The target was a bacterial nucleotidyltransferase domain-containing protein: MDKRTILNIAQKYINIVSEKYIIEKAFLFGSFAKRKEKKHSDIDIAIVLMNISDFFKVQLDLMKLRRRVDLRIEPHLFSIEDFNETNPLASKIMKTGVELKIKSTTAQQSA

The starting binder was an antibody Fv: VH: QVQLQQSGPDVVRPGVSVKISCKGSGYTSTDYAVHWVKQSHAKSLEWIGVILFNTGLTKYNQKFKGKAAITVDKSSSTAYLELARLTSEDSAIYYCASEDLDTDEEYWGQGTSVTVSS VL: DIVLTQSPATLSVTPGDSVSLSCRASQTVKKDLHWYQQKSHESPRLLIKYTSELESGIPSRFSGSGSGTDFTLSINSVETEDFGMYFCQQDRGTPYTFGAGTKLELK

Folding the sequences together gives this model.
């Protein structure tokens, strides 16, 4: 699977997630993002949210939303407070990941 | 075809613990969430908590923290519910339910009756 | 906790009648509302997921509608096998919660 296809899968996933959650940042990372591809199945996507009142429920929802896109997606959930240079994984993602586009939500109309 | 088989009924004295098993057959992956649900004599249903089979990540209803412990054994495709320091209020039927995170299919065990008697 | 209030508590009908069961949430659950049937001495059986998605193997006489806080399970032309308890359940947030149920019984 080429990198352009993986990026399109990741972008489609983020678009779907943004229908349900307000995403601050998102990144494609891991072997598909920065180095020679292996025959591994995971498409690693970091999702950074402004507010997480129920981490387990959001993580579960992210797992379920893969069904609408590609089951090889592995979502990695972060709060904005945890996504900074003091978190080693977050720091690595910021340096080596491919940032994904965040759509403005169309379901934001409250009256 | 996934099927969930729960352990048999328990009649126990107050103060002891019980451990209920929920063995799945036909699982082909570890992408399941296993939920535990209590049904009391008033027919009310209460969600106890859930475990992600693949990672062991759990979430409990706060009402059951300190009462319930949910675990899995991946090698036997079995989830467990342990109930501590039983009282008569713990007498109920306990169900496991698995949710396939890939296919959105849901499966229920047959229920396990727990009776706490003095 | 999100409280689900089901009404009526009991619904007495004759086979062939069409009925609607109500579930109201104390706060929005958007579409994350599911319906279960439970017959005597059986485990719960998922009928409808995400408000309106009919589970595989469930007869088409069952349907669901609603959003936010107000939800309806409809049974078009009740059959004798449909008698039993019906529960709504939300998984919008933890703890997941159930309504107290509606009993569908023969008039």
């Amino acid at each position: 699977m080429d990198k352009r296809t993986i990026l399109n899968i990741a972008q489609k996933y983020i678009n779907i997630v943004s229908e349900k959650y307000i995403i601050e940042k998102a990144f494609l990372f891991g072997s598909f993002a920065k180095r020679k591809e292996k025959k591994h199945s995971d498409i690693d996507i970091a999702i950074v949210l402004m507010n997480i009142s129920d981490f387990f429920k959001v993580q579960l929802d992210l797992m379920k939303l893969r069904r609408r896109v590609d089951l090889r997606i592995e979502p990695h959930l972060f709060s904005i407070e945890d996504f900074n240079e003091t978190n080693p994984l977050a720091s690595k993602i910021m340096k080596t990941g491919v940032e994904l586009k965040i759509k403005s939500t169309t379901a934001q109309q409250s009256a | 075809q996934v099927q969930l088989q729960q352990s048999g009924p328990d009649v126990v004295r107050p103060g002891v613990s019980v451990k209920i098993s929920c063995k799945g057959s036909g699982y082909t992956s570890t992408d399941y969430a296993v939920h535990w649900v209590k049904q009391s004599h008033a027919k009310s249903l209460e969600w106890i908590g859930v475990i992600l089979f693949n990672t062991g990540l759990t979430k409990y209803n706060q009402k059951f923290k300190g009462k319930a412990a949910i675990t899995v054994d991946k090698s036997s495709s079995t989830a467990y519910l342990e109930l501590a320091r039983l009282t008569s209020e713990d007498s109920a039927i306990y169900y496991c339910a698995s949710e396939d995170l890939d296919t959105d299919e849901e499966y229920w065990g047959q229920g396990t009756s727990v009776t706490v008697s003095s | 906790d999100i409280v689900l209030t089901q009404s009526p508590a009991t619904l007495s009908v004759t086979p062939g009648d069409s009925v609607s069961l109500s579930c109201r949430a104390s706060q929005t659950v958007k579409k994350d509302l599911h319906w279960y049937q439970q017959k005597s001495h059986e485990s719960p059986r998922l009928l409808i997921k995400y408000t309106s998605e009919l589970e595989s193997g469930i007869p088409s006489r069952f349907s669901g509608s609603g959003s936010g806080t107000d939800f309806t399970l409809s049974i078009n032309s009740v059959e004798t096998e449909d008698f039993g308890m019906y529960f709504c359940q939300q998984d919008r947030g933890t703890p997941y919660t159930f309504g107290a149920g509606t009993k569908l019984e023969l008039k």

Numbering runs sequentially along each chain. Antibody residues are marked VH or VL, and unmarked residues belong to the target. All structures and binding effects here came from computation, with nothing measured.

The site was largely helical, mixing hydrophobic and charged side chains. VH V50, VH L52 and VH L57 gathered around F56, while VH L101 lay against L60 and K64. Acidic residues in CDR-H3 paired with K64, R66 and R67, and CDR-L3 met D54 and K57.

The first mutant, VL T94H, looked like a worse binder than the starting design in the predictions. The threonine had nestled against D54 and hydrogen bonded to it, including through the backbone. Histidine kept a hydrogen bond and leaned on K57, but gave up the backbone bond and the packing on D54, suggesting that the smaller side chain fitted better. The starting design remained the current lead.

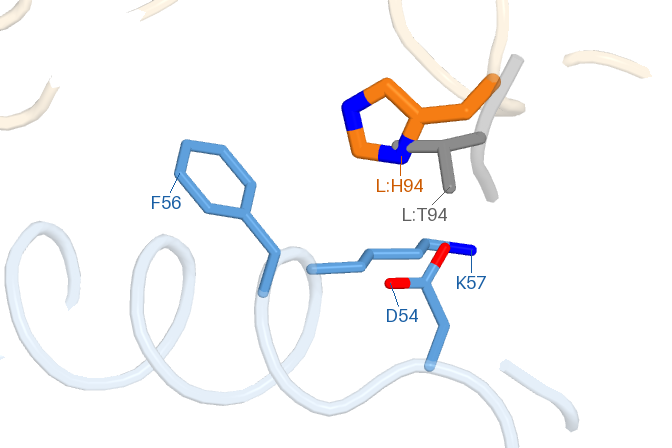
VL T94H beside D54, F56 and K57, with the old side chain in gray, the new one in orange and target residues in blue. Throughout, dashed lines are the polar contacts of just the one model drawn; a bond that most other predictions lack is treated as absent in the text.

Once VH N54R and VL R92K were made, the antibody was predicted to grip the target more tightly. The asparagine in CDR-H2 had made no lasting contact, whereas the longer, positive arginine formed a salt bridge with E74. In CDR-L3, VL R92 had sat near the similarly charged K20, and its replacement merely grazed K57. Added attraction, relieved repulsion or both could explain the gain. Both changes were carried forward.

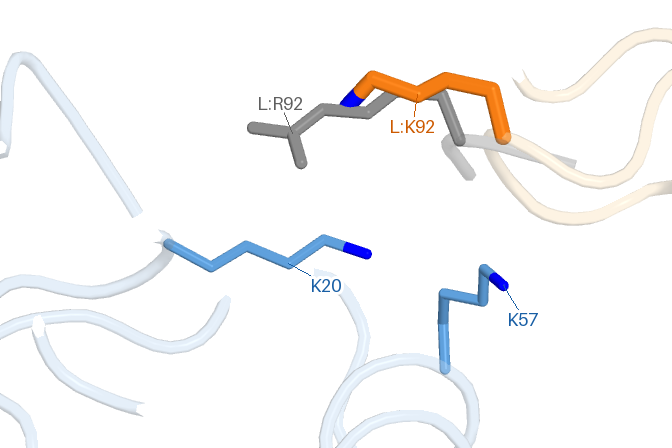
VL R92K with target residues K20 and K57.

Next came VH R54K with VH D104Y, and predicted affinity fell sharply. Lysine preserved the salt bridge with E74. Tyrosine rested against K64 and R67 but could not replace the aspartate's salt bridge to R67, and VH K59 also lost its bridge to D54. Removing a negative charge from this basic patch was a plausible cause, though neither change was tested alone. Neither was kept.

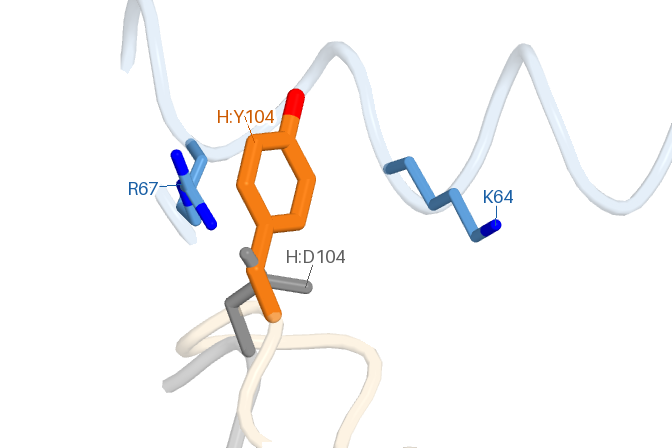
VH D104Y with target residues K64 and R67.

Modeling suggested that VH L101S cost the antibody much of its affinity. In the current lead, this CDR-H3 leucine touched L60, M63 and K64. Serine maintained the backbone hydrogen bond to R67 but lost that packing, probably because it was too small and polar to cover the hydrophobic face of the helix. The leucine stayed.

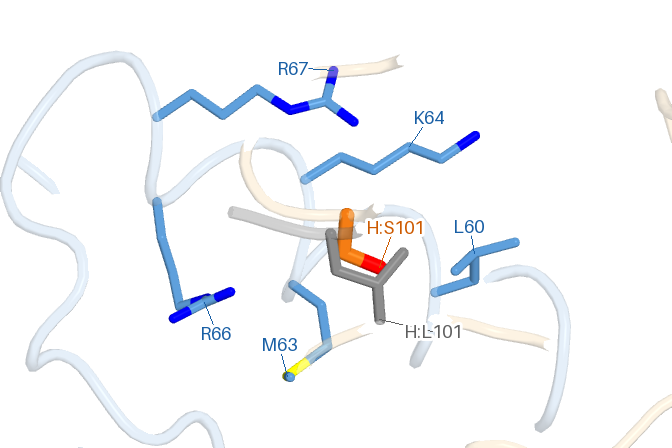
VH L101S among L60, M63, K64, R66 and R67.

Set against the current lead, VH L57M was computed to be a roughly equivalent binder. Leucine had contacted F56, and the flexible methionine extended to F55 and Q59 as well. The wider reach brought no clear benefit, perhaps because either hydrophobic side chain covered F56 adequately. The change was not adopted.

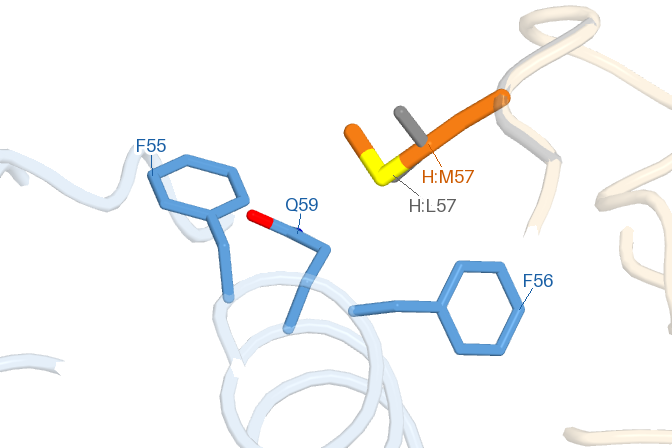
VH L57M beside F55, F56 and Q59.

The mutant combining VH L57T and VL T94N looked, in the model, like a far worse binder than the current lead. The new threonine still met F56, though with less hydrophobic surface to offer than leucine. The asparagine only brushed D54, without the hydrogen bonds that VL T94 had made. Either change could have done the damage, and both were dropped.

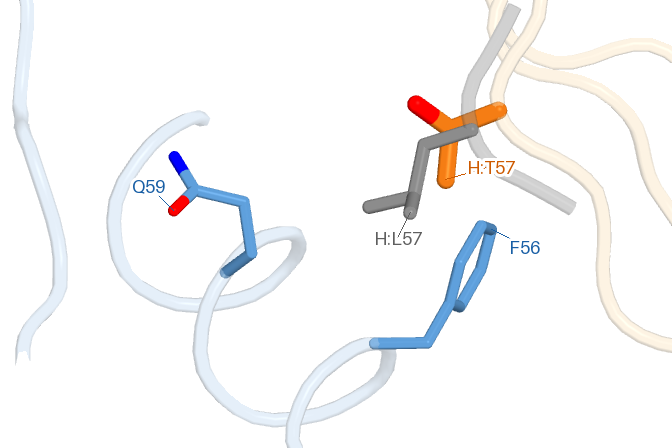
VH L57T beside F56 and Q59.

With VH V50F in place, the antibody was expected to hold the target far more loosely. Valine had sat against F56, but the mutant yielded no reliable bound structure, so its contacts could not explain the result. One possibility is that the ring was too bulky for the space. The current lead kept its valine.

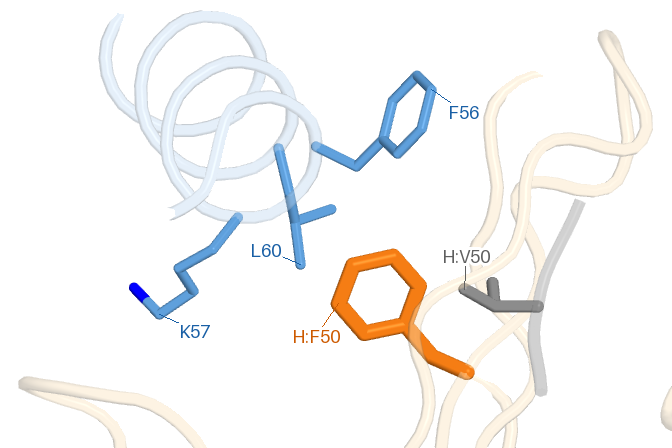
VH V50F with target residues F56, K57 and L60.

VH F53V and VH T55I were then tried together, and predicted affinity improved. Neither phenylalanine nor valine at VH 53 engaged the target consistently. Nor had VH T55, but isoleucine there settled against Q59 and M63, and VH L52 also reached M63. The polar contacts shifted too: VH D104 gained a salt bridge with K64, while VH K59 and VH D102 lost theirs with D54 and R66, respectively. Better hydrophobic coverage of the helix may have driven the gain, although the two changes were never separated. This mutant became the current lead.

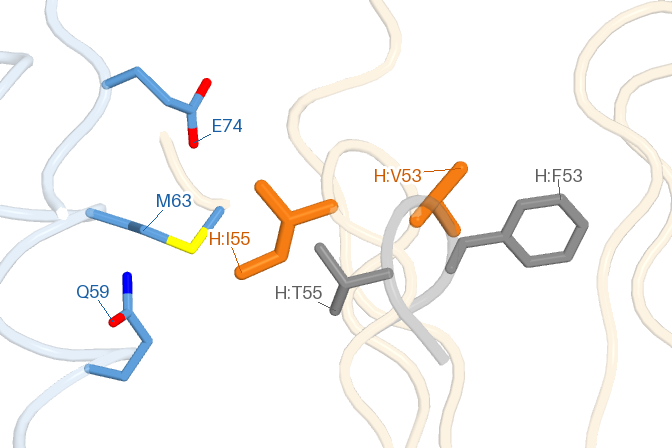
VH T55I and VH F53V with target residues Q59, M63 and E74.

Modeling pointed to a large loss of affinity upon VH L101N and VL Y96E. Asparagine kept the leucine's contact with L60 and its backbone bond to R67, but no longer lay against K64. VL Y96 had both touched and hydrogen bonded to K57, whereas glutamate found no stable partner despite its complementary charge. The result echoed the earlier serine at VH 101, though the missing tyrosine might also have mattered. The pair was discarded.

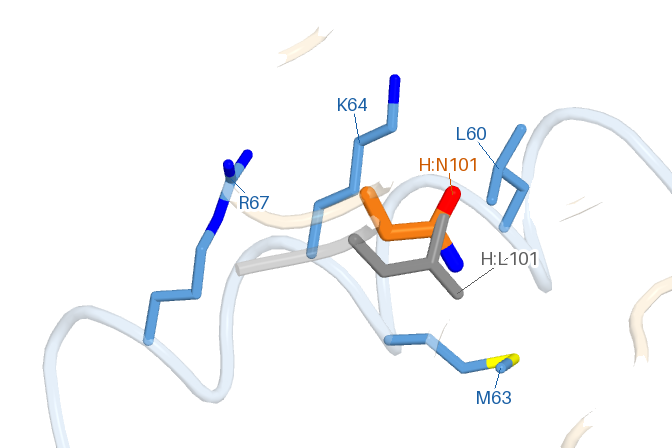
VH L101N among L60, M63, K64 and R67.

VL Y96F, compared with the current lead, was predicted to bind about equally well. Removing the hydroxyl eliminated the hydrogen bond to K57 and left the ring in glancing contact with K57 and L60. That bond was apparently dispensable, or was offset by shifts elsewhere, such as the restored salt bridge between VH D102 and R66. Tyrosine was retained.

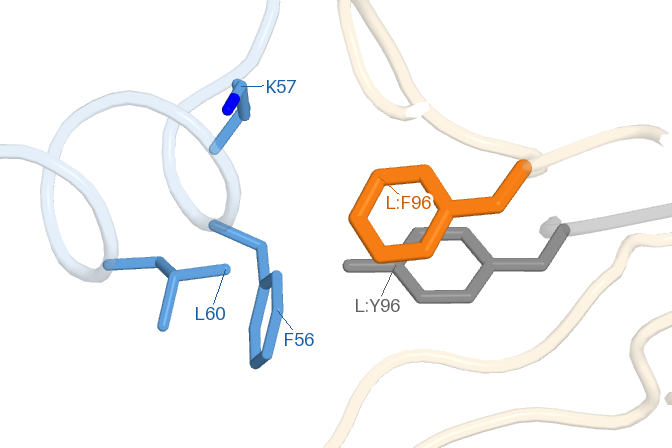
VL Y96F beside F56, K57 and L60.

The VH D31N mutant looked like a better binder than the current lead in the predictions. This CDR-H1 aspartate had formed a salt bridge with R66. Asparagine instead rested against R66 and hydrogen bonded to the backbone of M63, while VH L57 and VH L101 picked up contacts with F55 and M63. An amide can donate a hydrogen bond where a carboxylate cannot, which may have been worth more here than the charge. The change joined the current lead.

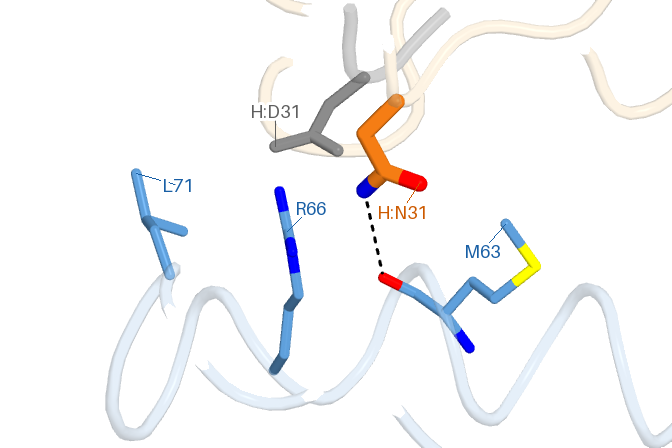
VH D31N with target residues M63, R66 and L71.

Once VH L101K and VL K30Y were introduced, the predicted grip was far looser. Lysine at VH 101 still reached L60 and M63, but it placed a positive charge next to K64, and VH N31 lost its hold on M63 and R66. In CDR-L1, VL K30 had only skimmed S110, and tyrosine made no persistent contact. Repulsion in the middle of the interface seemed the likelier cause. Neither change was carried forward.

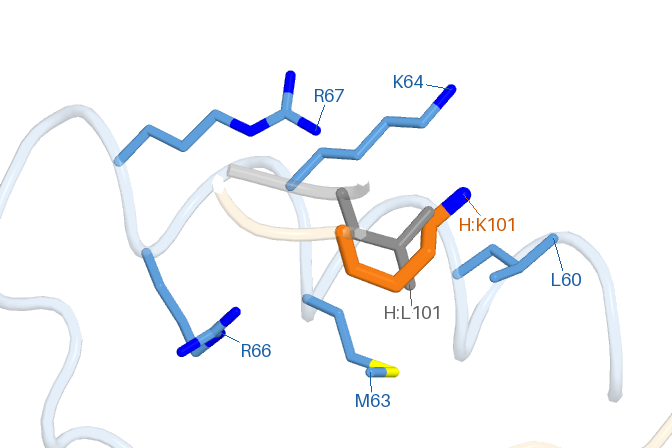
VH L101K among L60, M63, K64, R66 and R67.

VH I55L with VL Y96V followed, and computed affinity worsened. Leucine kept the isoleucine's contact with Q59 and added M63. Valine lost the tyrosine's contact with K57, and VL T94 stopped packing there too. Since phenylalanine had been tolerated at VL 96, losing the ring was a reasonable suspect, though the leucine could not be cleared. The current lead was unchanged.

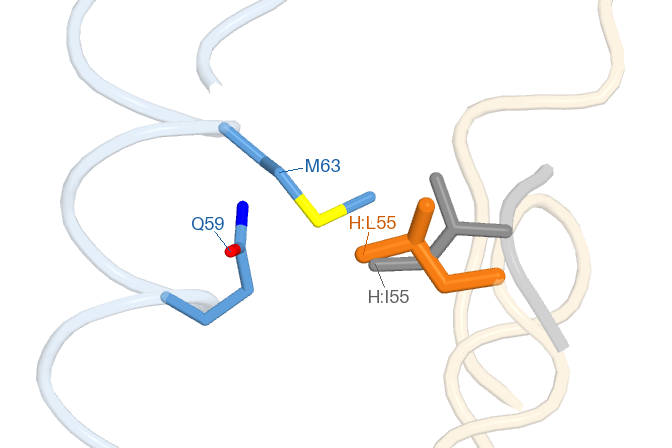
VH I55L beside Q59 and M63.

Modeling suggested that the antibody roughly retained its affinity with VL G93F. Glycine had made only faint contact with D54, and phenylalanine found nothing on the target to rest against, so the added hydrophobic surface apparently went unused. The glycine was kept.

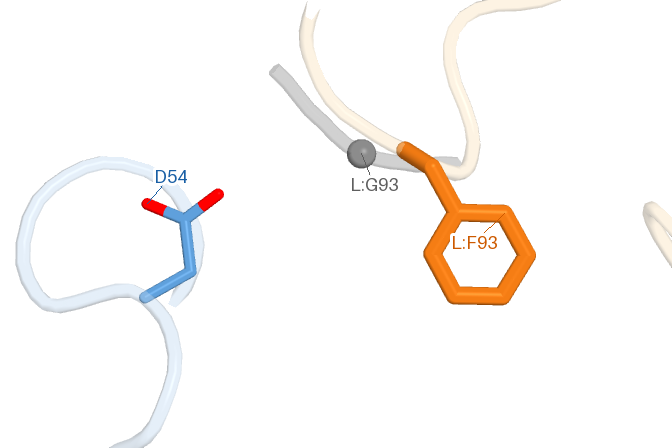
VL G93F with target residue D54.

The mutant carrying VL K30D and VL Y50E, set against the current lead, was predicted to be a comparable binder. The original residues had lightly brushed S110 and K64, respectively, and neither acidic replacement made a lasting contact. Negative charge seemed to offer little at the fringe, without a partner to pair with. These changes were left out.

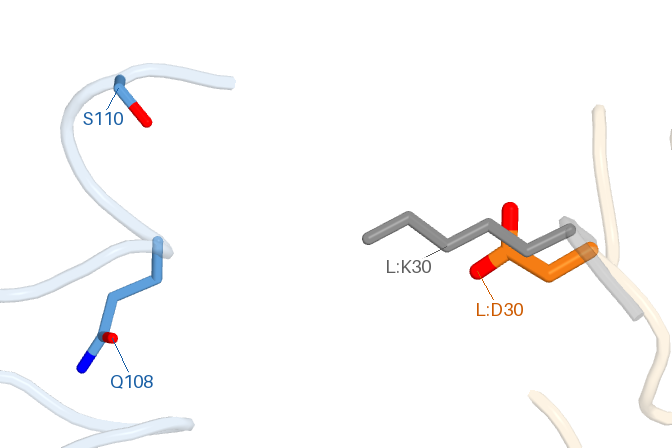
VL K30D with target residues Q108 and S110.

The best design overall carried VH D31N, VH F53V, VH N54R, VH T55I and VL R92K. It was predicted to bind far better than the starting antibody, with a confidently modeled interface.

Its sequence was: VH: QVQLQQSGPDVVRPGVSVKISCKGSGYTSTNYAVHWVKQSHAKSLEWIGVILVRIGLTKYNQKFKGKAAITVDKSSSTAYLELARLTSEDSAIYYCASEDLDTDEEYWGQGTSVTVSS VL: DIVLTQSPATLSVTPGDSVSLSCRASQTVKKDLHWYQQKSHESPRLLIKYTSELESGIPSRFSGSGSGTDFTLSINSVETEDFGMYFCQQDKGTPYTFGAGTKLELK

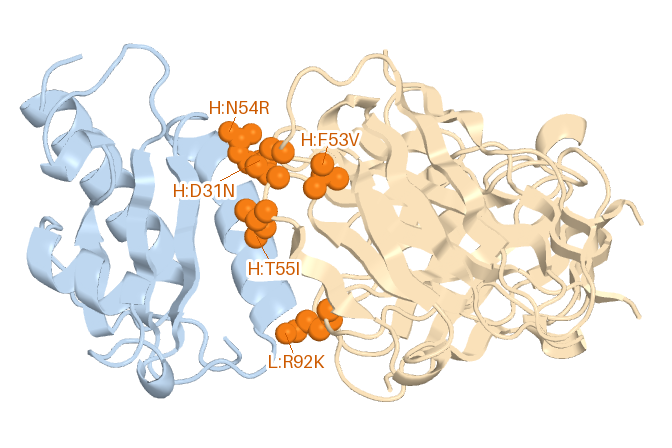
The final complex, with the target in pale blue, the antibody in pale orange and side chains that differ from the start as orange spheres.

For this target, the predictions favored a hydrophobic center bordered by well-placed polar groups. The center called for a compact valine at VH 50, leucine at VH 52 and leucine or methionine at VH 57 around F56, plus leucine at VH 101 across L60, M63 and K64. Isoleucine at VH 55, introduced alongside valine at VH 53, extended that surface to Q59.

Around it, the favored design had acids at VH 99, VH 102 and VH 104 facing K64, R66 and R67, arginine at VH 54 reaching D42 and E74, and an amide at VH 31 for the backbone of M63. In CDR-L3, VL D91 made a backbone hydrogen bond to K57, and the predictions favored threonine at VL 94 for D54 and probably an aromatic ring at VL 96.

They argued against polar or positive residues at VH 101, a bulky ring at VH 50, disturbing the hydrogen bonds of VL T94 and, less certainly, removing the charge at VH 104. Bulk or charge added at the edge, where it met no target residue, brought no predicted gain.